# Swaps in an antibody Fv against sulfur carrier protein ThiS

Target, bacterial sulfur carrier protein ThiS: MISITVNEKPIRIEKNTNVLQLLEKLQTPQNGIAVALNNTIITKDFWKYEILDENDSLLIIQATQGG

Starting Fv, with heavy and light chains each numbered sequentially: VH: EVQLVQSGAEVKKPGSSVKVSCKASGGSFSRYAISWVRQAPGQGLEWMGVILPIYDFTNYAQKFQGRVTITADESTSTAYMELSSLRSEDTAVYYCARTNRPTLVSALGYWGQGTLVTVSS VL: NFMLTQPHSVSESPGKTVTISCTRSSGSISLASVQWYQQRPGSAPTTVIYENNKRFSGVPDRFSGSIDSSSNSASLTISGLKTEDEADYYCQSIDAFSAYWVFGGGTKLTVL

Co-folded model of the target and the binder:
């Protein structure tokens, strides 16, 4: 288990969890969002390559969806 | 402690290829990205490419696309950079560097000692 | 993609403060973290600052980093300059859309 923050709230997750897996576990809609890991925007194509580690900071920013 | 130990200096002729090794120790290998960065004499740092072994992901700087190949052998914890069709302008110190976290977009926290490749006729 | 522009050289006296700038040519400096590396002559680079403003292990607190969105730039500030700080300094950032590392051209710091 490791500790990270998601939108400034601490959570504990299993080691070797990548960003895509985390979004799926949190049931976060994958469309209309931007994701930043440690002050860097990570595009959707790269979420599966970004493995989370102790004290990582993840920001999930939701864009307004029309309709 | 994470350490990166590179293979020794090489002297090459134009048109040939060089393959530099980078053996990692003191930590997990496959989950961390390894980048290759070169520095020509008196010049700055130039990124060449990256490998993330666990997902078999590579990406190369456009300048080196088609001439550079970066690979990894997880059983020996060793990354390799091969540069083909060498020219005199490829004379440089070649560094491997590992990210400080298991992400592509983190700092290059650990650096190898560098490998001088000299290309001369 | 983008370039990171640094002054070619800066100099300052021991005990004083110097700031090294790093300006991003396109895309926002705020959307990708900035790192700073120190390279002494004949040595491999070492990490000084990561994630804009965090000091790497063993780096003295007189080194600090910041970003300024209005000028689209990052800064490395070294206070209490010592002769051992004489080195080349490189900023680095990433293109978030392509996993592509970019280094600044480097700044030679002279401590007079």
């Amino acid at each position: 288990m490791i500790s990270i923050t998601v939108n400034e709230k601490p959570i504990r997750i299993e080691k070797n969890t990548n960003v895509l897996q985390l979004l799926e576990k949190l049931q976060t809609p994958q469309n209309g969002i931007a994701v930043a890991l440690n002050n860097t925007i990570i595009t959707k194509d790269f979420w599966k390559y970004e493995i989370l580690d102790e004290n990582d900071s993840l920001l999930i920013i939701q864009a307004t969806q029309g309709g | 402690e994470v350490q990166l130990v590179q293979s020794g200096a090489e002297v090459k002729k134009p048109g040939s290829s060089v393959k530099v090794s980078c053996k990692a120790s003191g930590g997990s290998f496959s989950r961390y990205a390894i980048s290759w960065v070169r520095q020509a004499p008196g010049q700055g740092l130039e990124w060449m490419g990256v490998i993330l072994p666990i997902y078999d992901f590579t990406n190369y700087a456009q300048k080196f696309q088609g001439r550079v190949t970066i690979t990894a052998d997880e059983s020996t914890s060793t990354a390799y950079m091969e540069l083909s069709s060498l020219r005199s302008e490829d004379t440089a110190v070649y560094y491997c560097a590992r990210t400080n976290r298991p992400t592509l977009v983190s700092a290059l926290g650990y650096w190898g000692q560098g490998t001088l490749v000299t290309v001369s006729s | 993609n983008f370039m990171l522009t640094q002054p070619h050289s800066v100099s300052e006296s021991p005990g004083k403060t110097v700031t090294i700038s790093c300006t991003r040519s396109s895309g926002s400096i705020s959307l990708a973290s900035v790192q700073w590396y120190q390279q002494r002559p004949g040595s491999a680079p070492t990490t000084v600052i990561y994630e804009n403003n965090k000091r790497f292990s063993g780096v003295p607190d007189r080194f600090s980093g910041s970003i300024d969105s209005s000028s689209n730039s990052a800064s490395l500030t070294i206070s209490g300059l010592k002769t051992e700080d004489e080195a080349d300094y490189y900023c680095q950032s990433i293109d978030a859309f392509s996993a592509y590392w970019v280094f600044g051209g480097g700044t030679k710091l002279t401590v007079l």

All structures and binding outcomes here were predicted by computation rather than measured.

## Round 1

Heavy Arg31→Leu was worth a look, because it did not appreciably move predicted binding. The arginine had hydrogen-bonded to target Asn16 and rested against Asn16 and Ile51, whereas leucine kept only the packing with Asn16. Heavy Pro102 and Leu104 also lost contact with parts of the target. The arginine therefore seemed dispensable, but the starting design remained the running best.

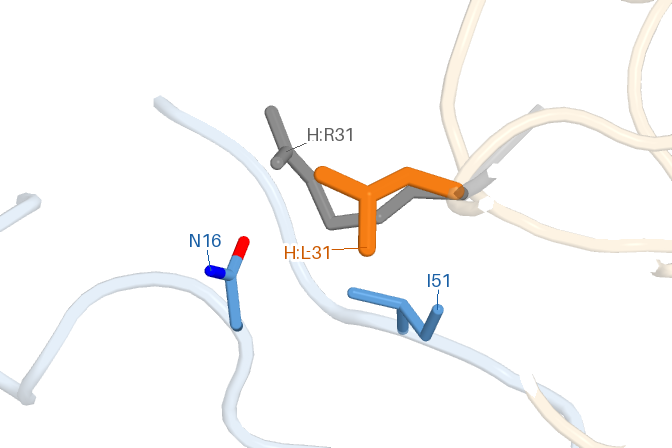
Heavy Arg31→Leu beside target Asn16 and Ile51, with the old side chain in gray, the new one in orange and target residues in blue. These views use one predicted model apiece and draw its polar contacts as dashes; only those that persist from model to model count as bonds in the text.

## Round 2

The binder was altered by heavy Tyr55→Arg and light Ala32→Gly. Its modelled grip was greatly loosened, and neither swap was kept. The tyrosine had hydrogen-bonded to target Asn18 and lain against Tyr49 and Ile51, while the alanine only grazed target Asn39 and Thr40. The variant could not be placed reliably on the target. Losing the ring was a plausible cause, although the swaps were not separated.

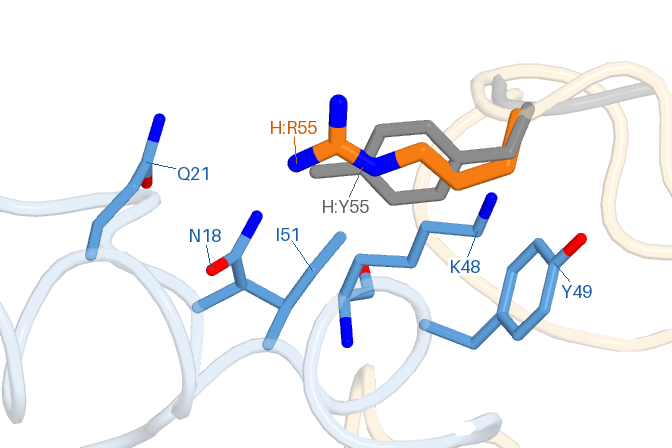
Heavy Tyr55→Arg with target Asn18, Gln21, Lys48, Tyr49 and Ile51.

## Round 3

The interaction made by the heavy Thr103→Asn variant gained predicted strength over the running best. Threonine had simply leaned on target Leu37. Asparagine kept that contact and added hydrogen bonds to target Asn38, Asp56 and the Ile51 backbone, although heavy Pro102 lost its own backbone bond to that isoleucine. An amide can both donate and accept hydrogen bonds, which probably suited this polar site. The swap was carried forward.

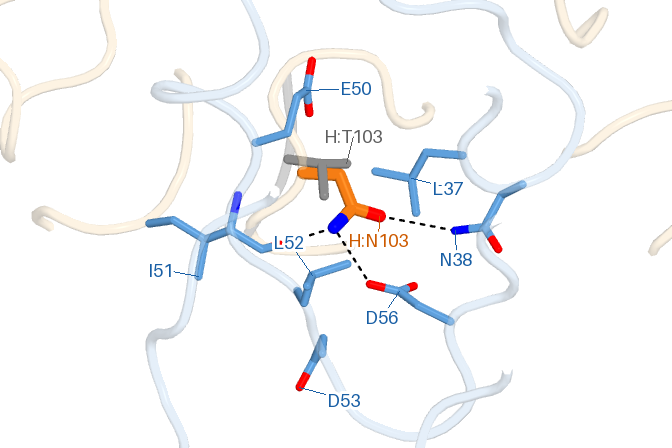
Heavy Thr103→Asn among target Leu37, Asn38, Ile51 and Asp56.

## Round 4

With heavy Pro102→Lys in place, predicted binding rose sharply. Lysine preserved the proline's packing against target Ile51 and Asp53, hydrogen-bonded to Asn16, and bonded to Asp53 through its backbone. Heavy Asn103 gained a backbone-to-backbone bond with target Ile51, while heavy Arg31 gave up its bond to target Asn16. Proline restricts the backbone and has no amide hydrogen, so removing it may have let the loop pair better with the target. This variant became the running best.

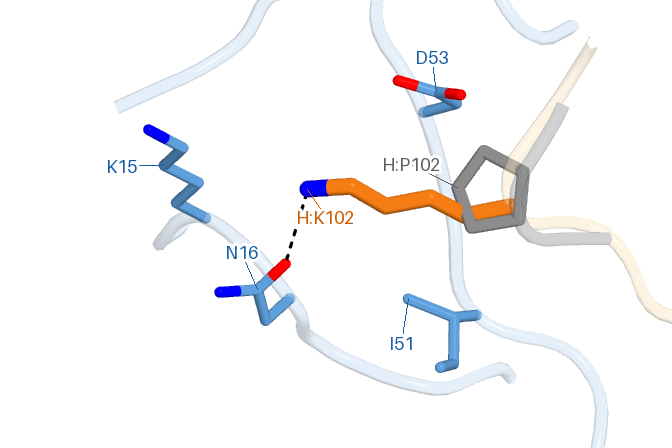
Heavy Pro102→Lys near target Lys15, Asn16, Ile51 and Asp53.

## Round 5

As a result of heavy Tyr55→Asn, computed affinity decreased steeply. Asparagine still touched target Tyr49, but lost the tyrosine's hydrogen bond to target Asn18 and its packing against Ile51. The small polar side chain seemed unable to cover this largely hydrophobic patch, and tyrosine stayed.

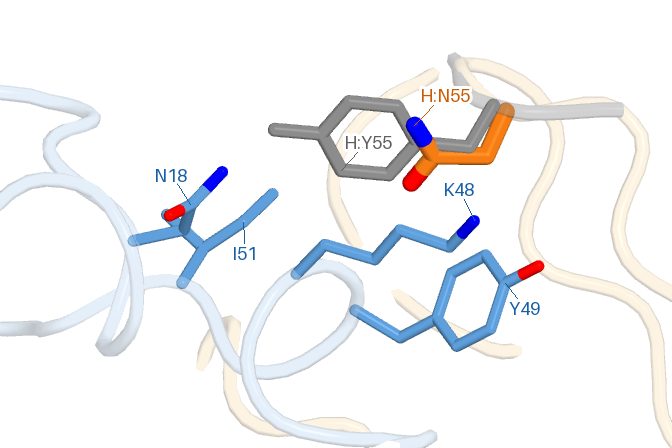
Heavy Tyr55→Asn with target Asn18, Lys48, Tyr49 and Ile51.

## Round 6

Heavy Leu52→Tyr with light Ser30→Gly was worth noting, because the pair severely impaired predicted binding. Leucine had sat against target Tyr49, but tyrosine only skimmed Tyr49 and Ile51. Light position 30 stayed at the fringe of target Asn39. Despite some new contacts elsewhere, heavy Lys102 lost its hold on target Asn16 and Ile51, and heavy Arg101 its bond to the target Glu54 backbone. The larger ring may have disturbed its neighbours, though neither swap was tested alone. The pair was dropped.

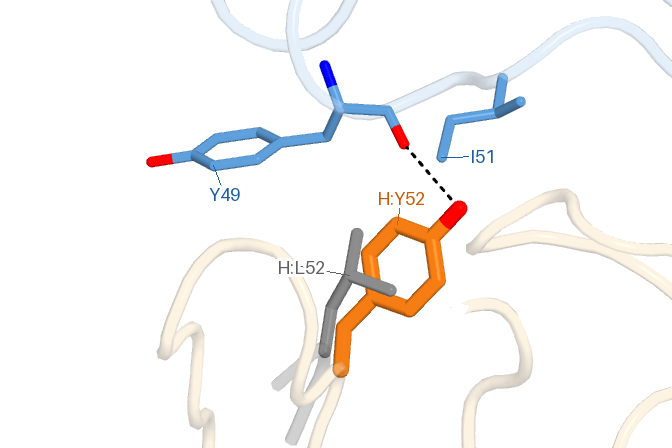
Heavy Leu52→Tyr beside target Tyr49 and Ile51.

## Round 7

The binder was altered by heavy Asn103→His, and its predicted grip became far looser. Histidine kept the contacts with target Leu37 and Asp56 and added packing against Glu50, but the hydrogen bonds to Asn38 and the Ile51 backbone disappeared. Heavy Lys102 and Val105 lost backbone bonds too. The ring was probably too bulky for the network that asparagine supported, and the swap was set aside.

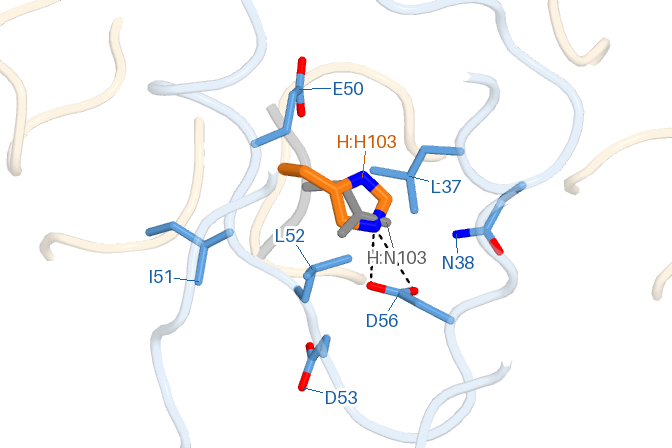
Heavy Asn103→His among target Leu37, Asn38, Glu50, Ile51 and Asp56.

## Round 8

The interaction made by the variant with heavy Val105→Phe and light Ser30→Gly gained modelled strength over the running best. Valine had offered only a backbone hydrogen bond to target Glu50. Phenylalanine kept it and spread across target Thr40, Ile42, Phe46 and Glu50, while the glycine, like the serine, hardly reached target Asn39. Light Ala32 settled against target Thr40, although heavy Leu104 and light Leu31 lost some packing. A better-filled hydrophobic patch was the likeliest explanation, but the glycine may have contributed. Both swaps were carried forward.

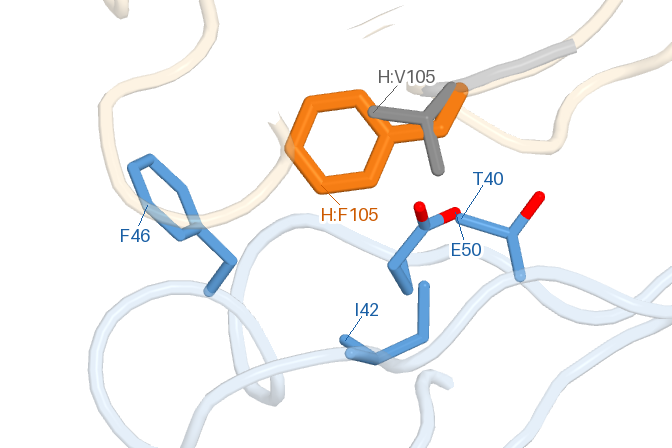
Heavy Val105→Phe with target Thr40, Ile42, Phe46 and Glu50.

## Round 9

With heavy Tyr55→His in place, predicted binding fell. Histidine stayed against target Tyr49 and found a hydrogen bond to the Lys48 backbone, but no longer reached Asn18 or Ile51. Contacts also shifted in heavy CDR-H3, where Lys102 let go of target Asp53. The smaller, more polar ring appeared to replace tyrosine only in part, and it was not kept.

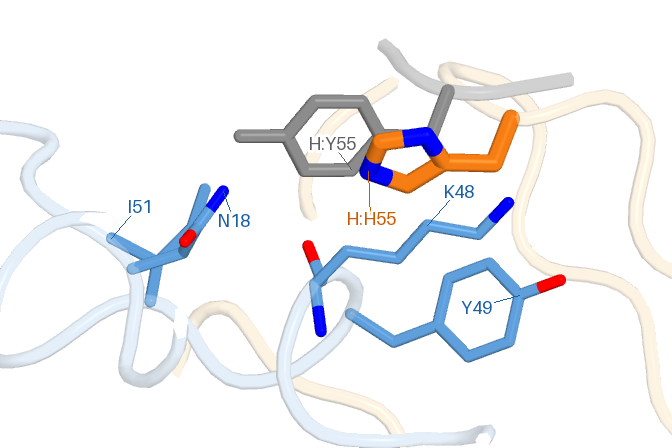
Heavy Tyr55→His with target Asn18, Lys48, Tyr49 and Ile51.

## Round 10

As a result of heavy Leu104→His, predicted affinity decreased greatly. Leucine had made a backbone hydrogen bond to target Glu50, and histidine added a side-chain bond and packing with the same residue. However, heavy Arg101 lost its bond to the target Glu54 backbone, and heavy Asn103 its bond to target Asn38. The new contacts may have come at the cost of the loop's overall fit. Leucine was retained.

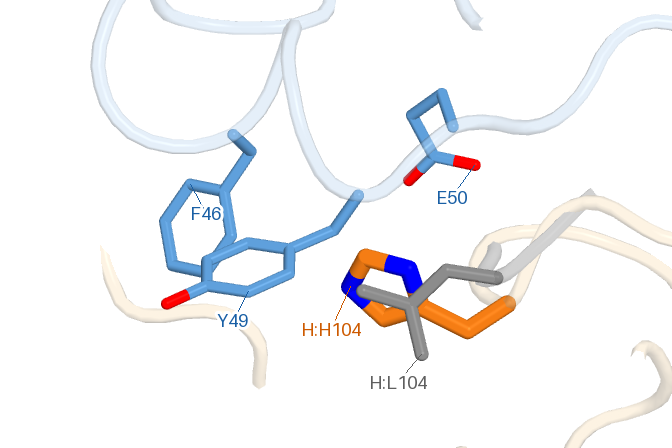
Heavy Leu104→His near target Phe46, Tyr49 and Glu50.

## Round 11

Light Ser33→Arg deserved a look, because it badly impaired modelled binding. Serine had used its backbone to hydrogen-bond with target Asn39 and Thr40. Arginine traded those bonds for packing against Thr40 and a salt bridge to target Glu50, while heavy Tyr55, Arg101 and Lys102 each lost an earlier contact. Making room for the long side chain probably cost more than the salt bridge returned, and serine stayed.

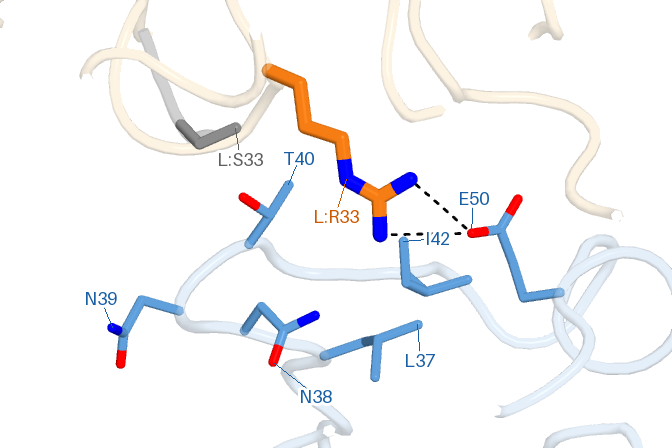
Light Ser33→Arg among target Asn39, Thr40, Ile42 and Glu50.

## Round 12

The binder was altered by heavy Leu104→Asn and light Leu31→Ile. Its computed grip was much weakened, and both swaps were dropped. The heavy leucine had made a backbone hydrogen bond to target Glu50, and the light leucine to target Ile41. No trustworthy bound arrangement emerged for the variant, so contacts could not explain the loss or assign it to either swap.

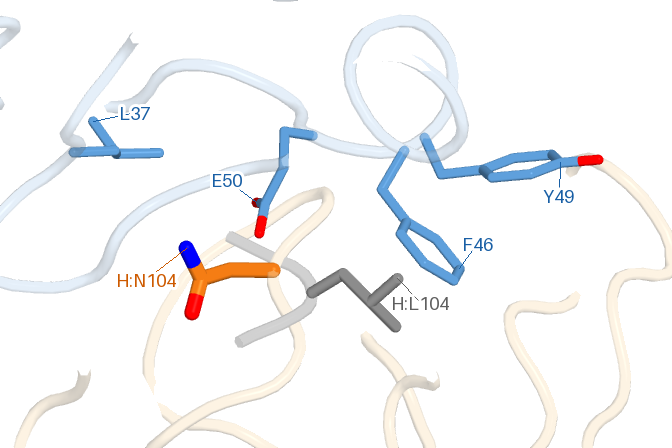
Heavy Leu104→Asn, laid onto the earlier design's pose, with target Leu37, Phe46, Tyr49 and Glu50.

## Round 13

The interaction made by the variant with heavy Leu104→Trp and light Gly30→Leu lost a great deal of predicted strength against the running best. Tryptophan kept the backbone bond to target Glu50, added a side-chain bond to it, and pressed against Phe46, Tyr49 and Glu50. Light position 30 still only brushed target Asn39. Heavy Phe105 lost its backbone bond to target Glu50, which could signal crowding, but the contacts did not readily explain so large a drop. Neither swap was kept.

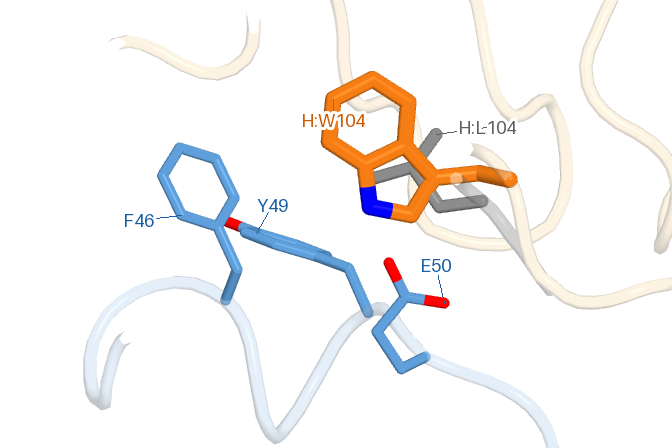
Heavy Leu104→Trp near target Phe46, Tyr49 and Glu50.

## Round 14

With heavy Lys102→Arg in place, predicted binding stayed about level. Arginine reproduced the lysine's contacts, including its closeness to the like charge of target Lys15, and added a salt bridge to target Asp53. Surface salt bridges often gain little because water competes for both partners, which may have applied here. The running best kept lysine.

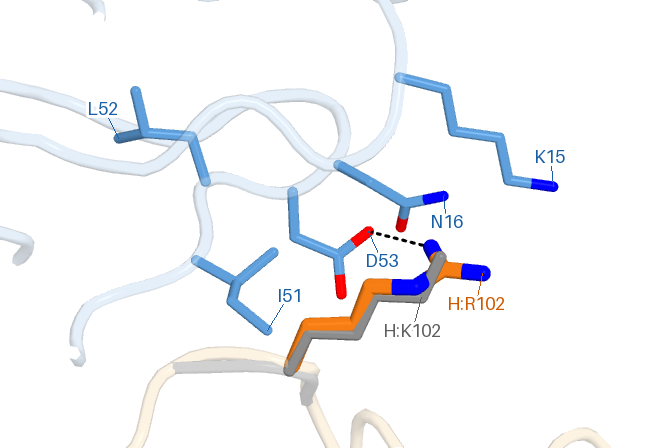
Heavy Lys102→Arg near target Lys15, Asn16, Ile51 and Asp53.

## Round 15

After light Phe97→Val, computed affinity roughly held. Phenylalanine had rested on target Thr43, whereas valine scarcely reached Thr43 or Phe46, and heavy Phe105 lost its packing with target Glu50. The light-chain ring apparently contributed little, though it remained in the running best.

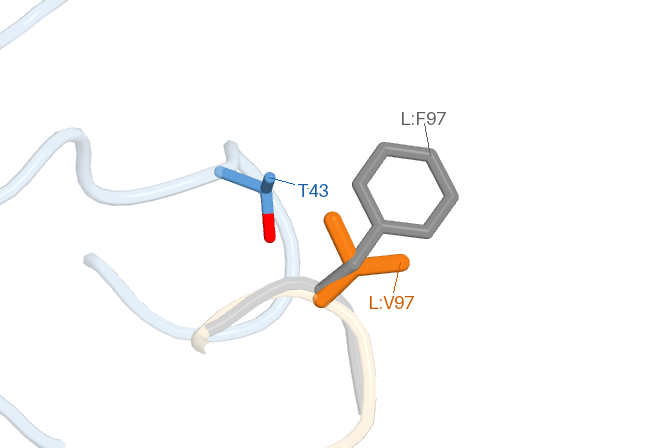
Light Phe97→Val beside target Thr43.

## Round 16

Heavy Tyr55→Phe with light Leu31→His was worth a look, because the pair left predicted binding about where it was. Phenylalanine lost the hydrogen bond to target Asn18 but still covered Tyr49 and Ile51. Histidine kept the leucine's backbone bond with target Ile41 and added packing there. The tyrosine's ring thus seemed to matter more than its hydroxyl, although the light swap could have masked a loss. Neither was adopted.

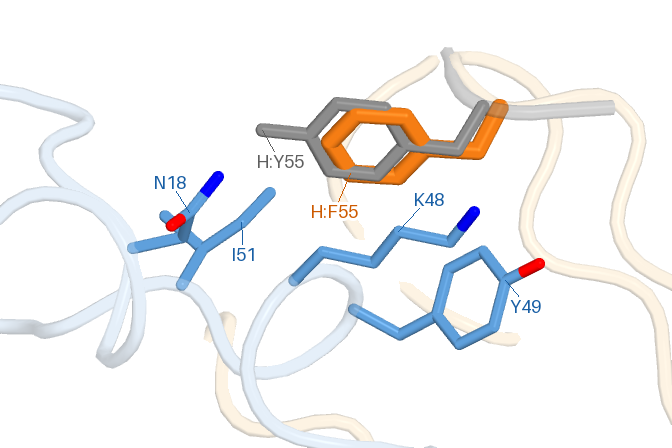
Heavy Tyr55→Phe with target Asn18, Lys48, Tyr49 and Ile51.

## Round 17

The binder was altered by heavy Lys102→His, and its predicted grip stayed much as it was. Histidine retained the packing against target Ile51 and Asp53 and the backbone bond to Asp53. Its side chain bonded to Asp53 instead of Asn16, which heavy Arg31 picked up, and the like-charge approach to target Lys15 disappeared. Since lysine, arginine and histidine fared alike, their shared backbone bonding probably explained the advantage over proline better than charge did. Lysine stayed.

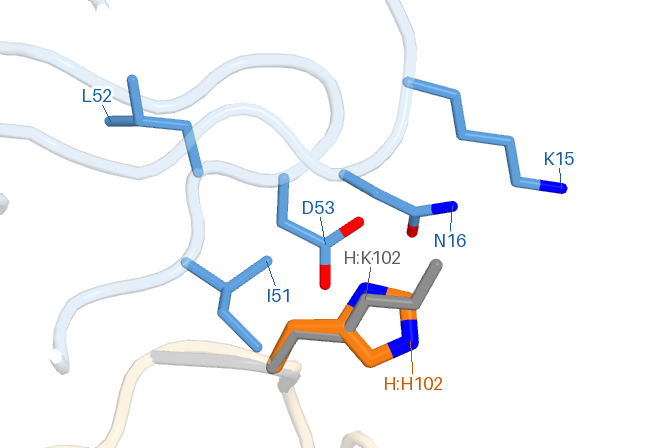
Heavy Lys102→His near target Lys15, Asn16, Ile51 and Asp53.

## The final design and what ThiS asks of a binder

The overall best design carried heavy Pro102→Lys, Thr103→Asn and Val105→Phe, together with light Ser30→Gly. It was predicted to bind far better than the start, and its interface was modelled with confidence.

Final sequence: VH: EVQLVQSGAEVKKPGSSVKVSCKASGGSFSRYAISWVRQAPGQGLEWMGVILPIYDFTNYAQKFQGRVTITADESTSTAYMELSSLRSEDTAVYYCARTNRKNLFSALGYWGQGTLVTVSS VL: NFMLTQPHSVSESPGKTVTISCTRSSGSIGLASVQWYQQRPGSAPTTVIYENNKRFSGVPDRFSGSIDSSSNSASLTISGLKTEDEADYYCQSIDAFSAYWVFGGGTKLTVL

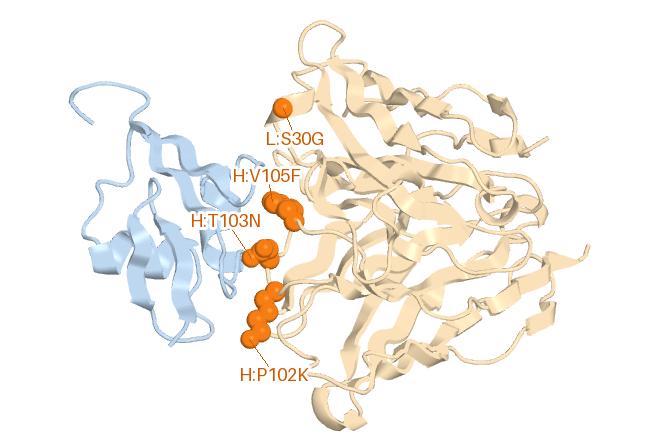
The whole final complex, with the target in pale blue, the binder in pale orange and the side chains that differ from the start as orange spheres.

The predictions favored an interface built around heavy residues 101 to 105, hydrogen-bonded along the target from Glu50 to Asp56. Heavy Arg101, which was never varied, formed a salt bridge with target Asp56. Heavy 102 did well with a residue able to donate a backbone hydrogen bond, and heavy 103 with a compact amide linking target Asn38, Ile51 and Asp56.

Around that core, the predictions favored six-membered aromatic rings: tyrosine, or probably phenylalanine, at heavy 55 over target Tyr49 and Ile51, and, judging from a paired swap, phenylalanine at heavy 105 over target Ile42 and Phe46. Leucine remained the preferred residue at heavy 104 and, less certainly, at heavy 52. Light 33 did better with a small serine whose backbone met target Asn39 and Thr40, while heavy 31 and light 97 each tolerated a smaller hydrophobic residue.

The predictions argued against proline at heavy 102, smaller polar residues at heavy 55, histidine at heavy 103 or 104, and arginine at light 33. At those last three positions, new side-chain contacts with target Glu50 came with lost hydrogen bonds nearby and much weaker predicted binding.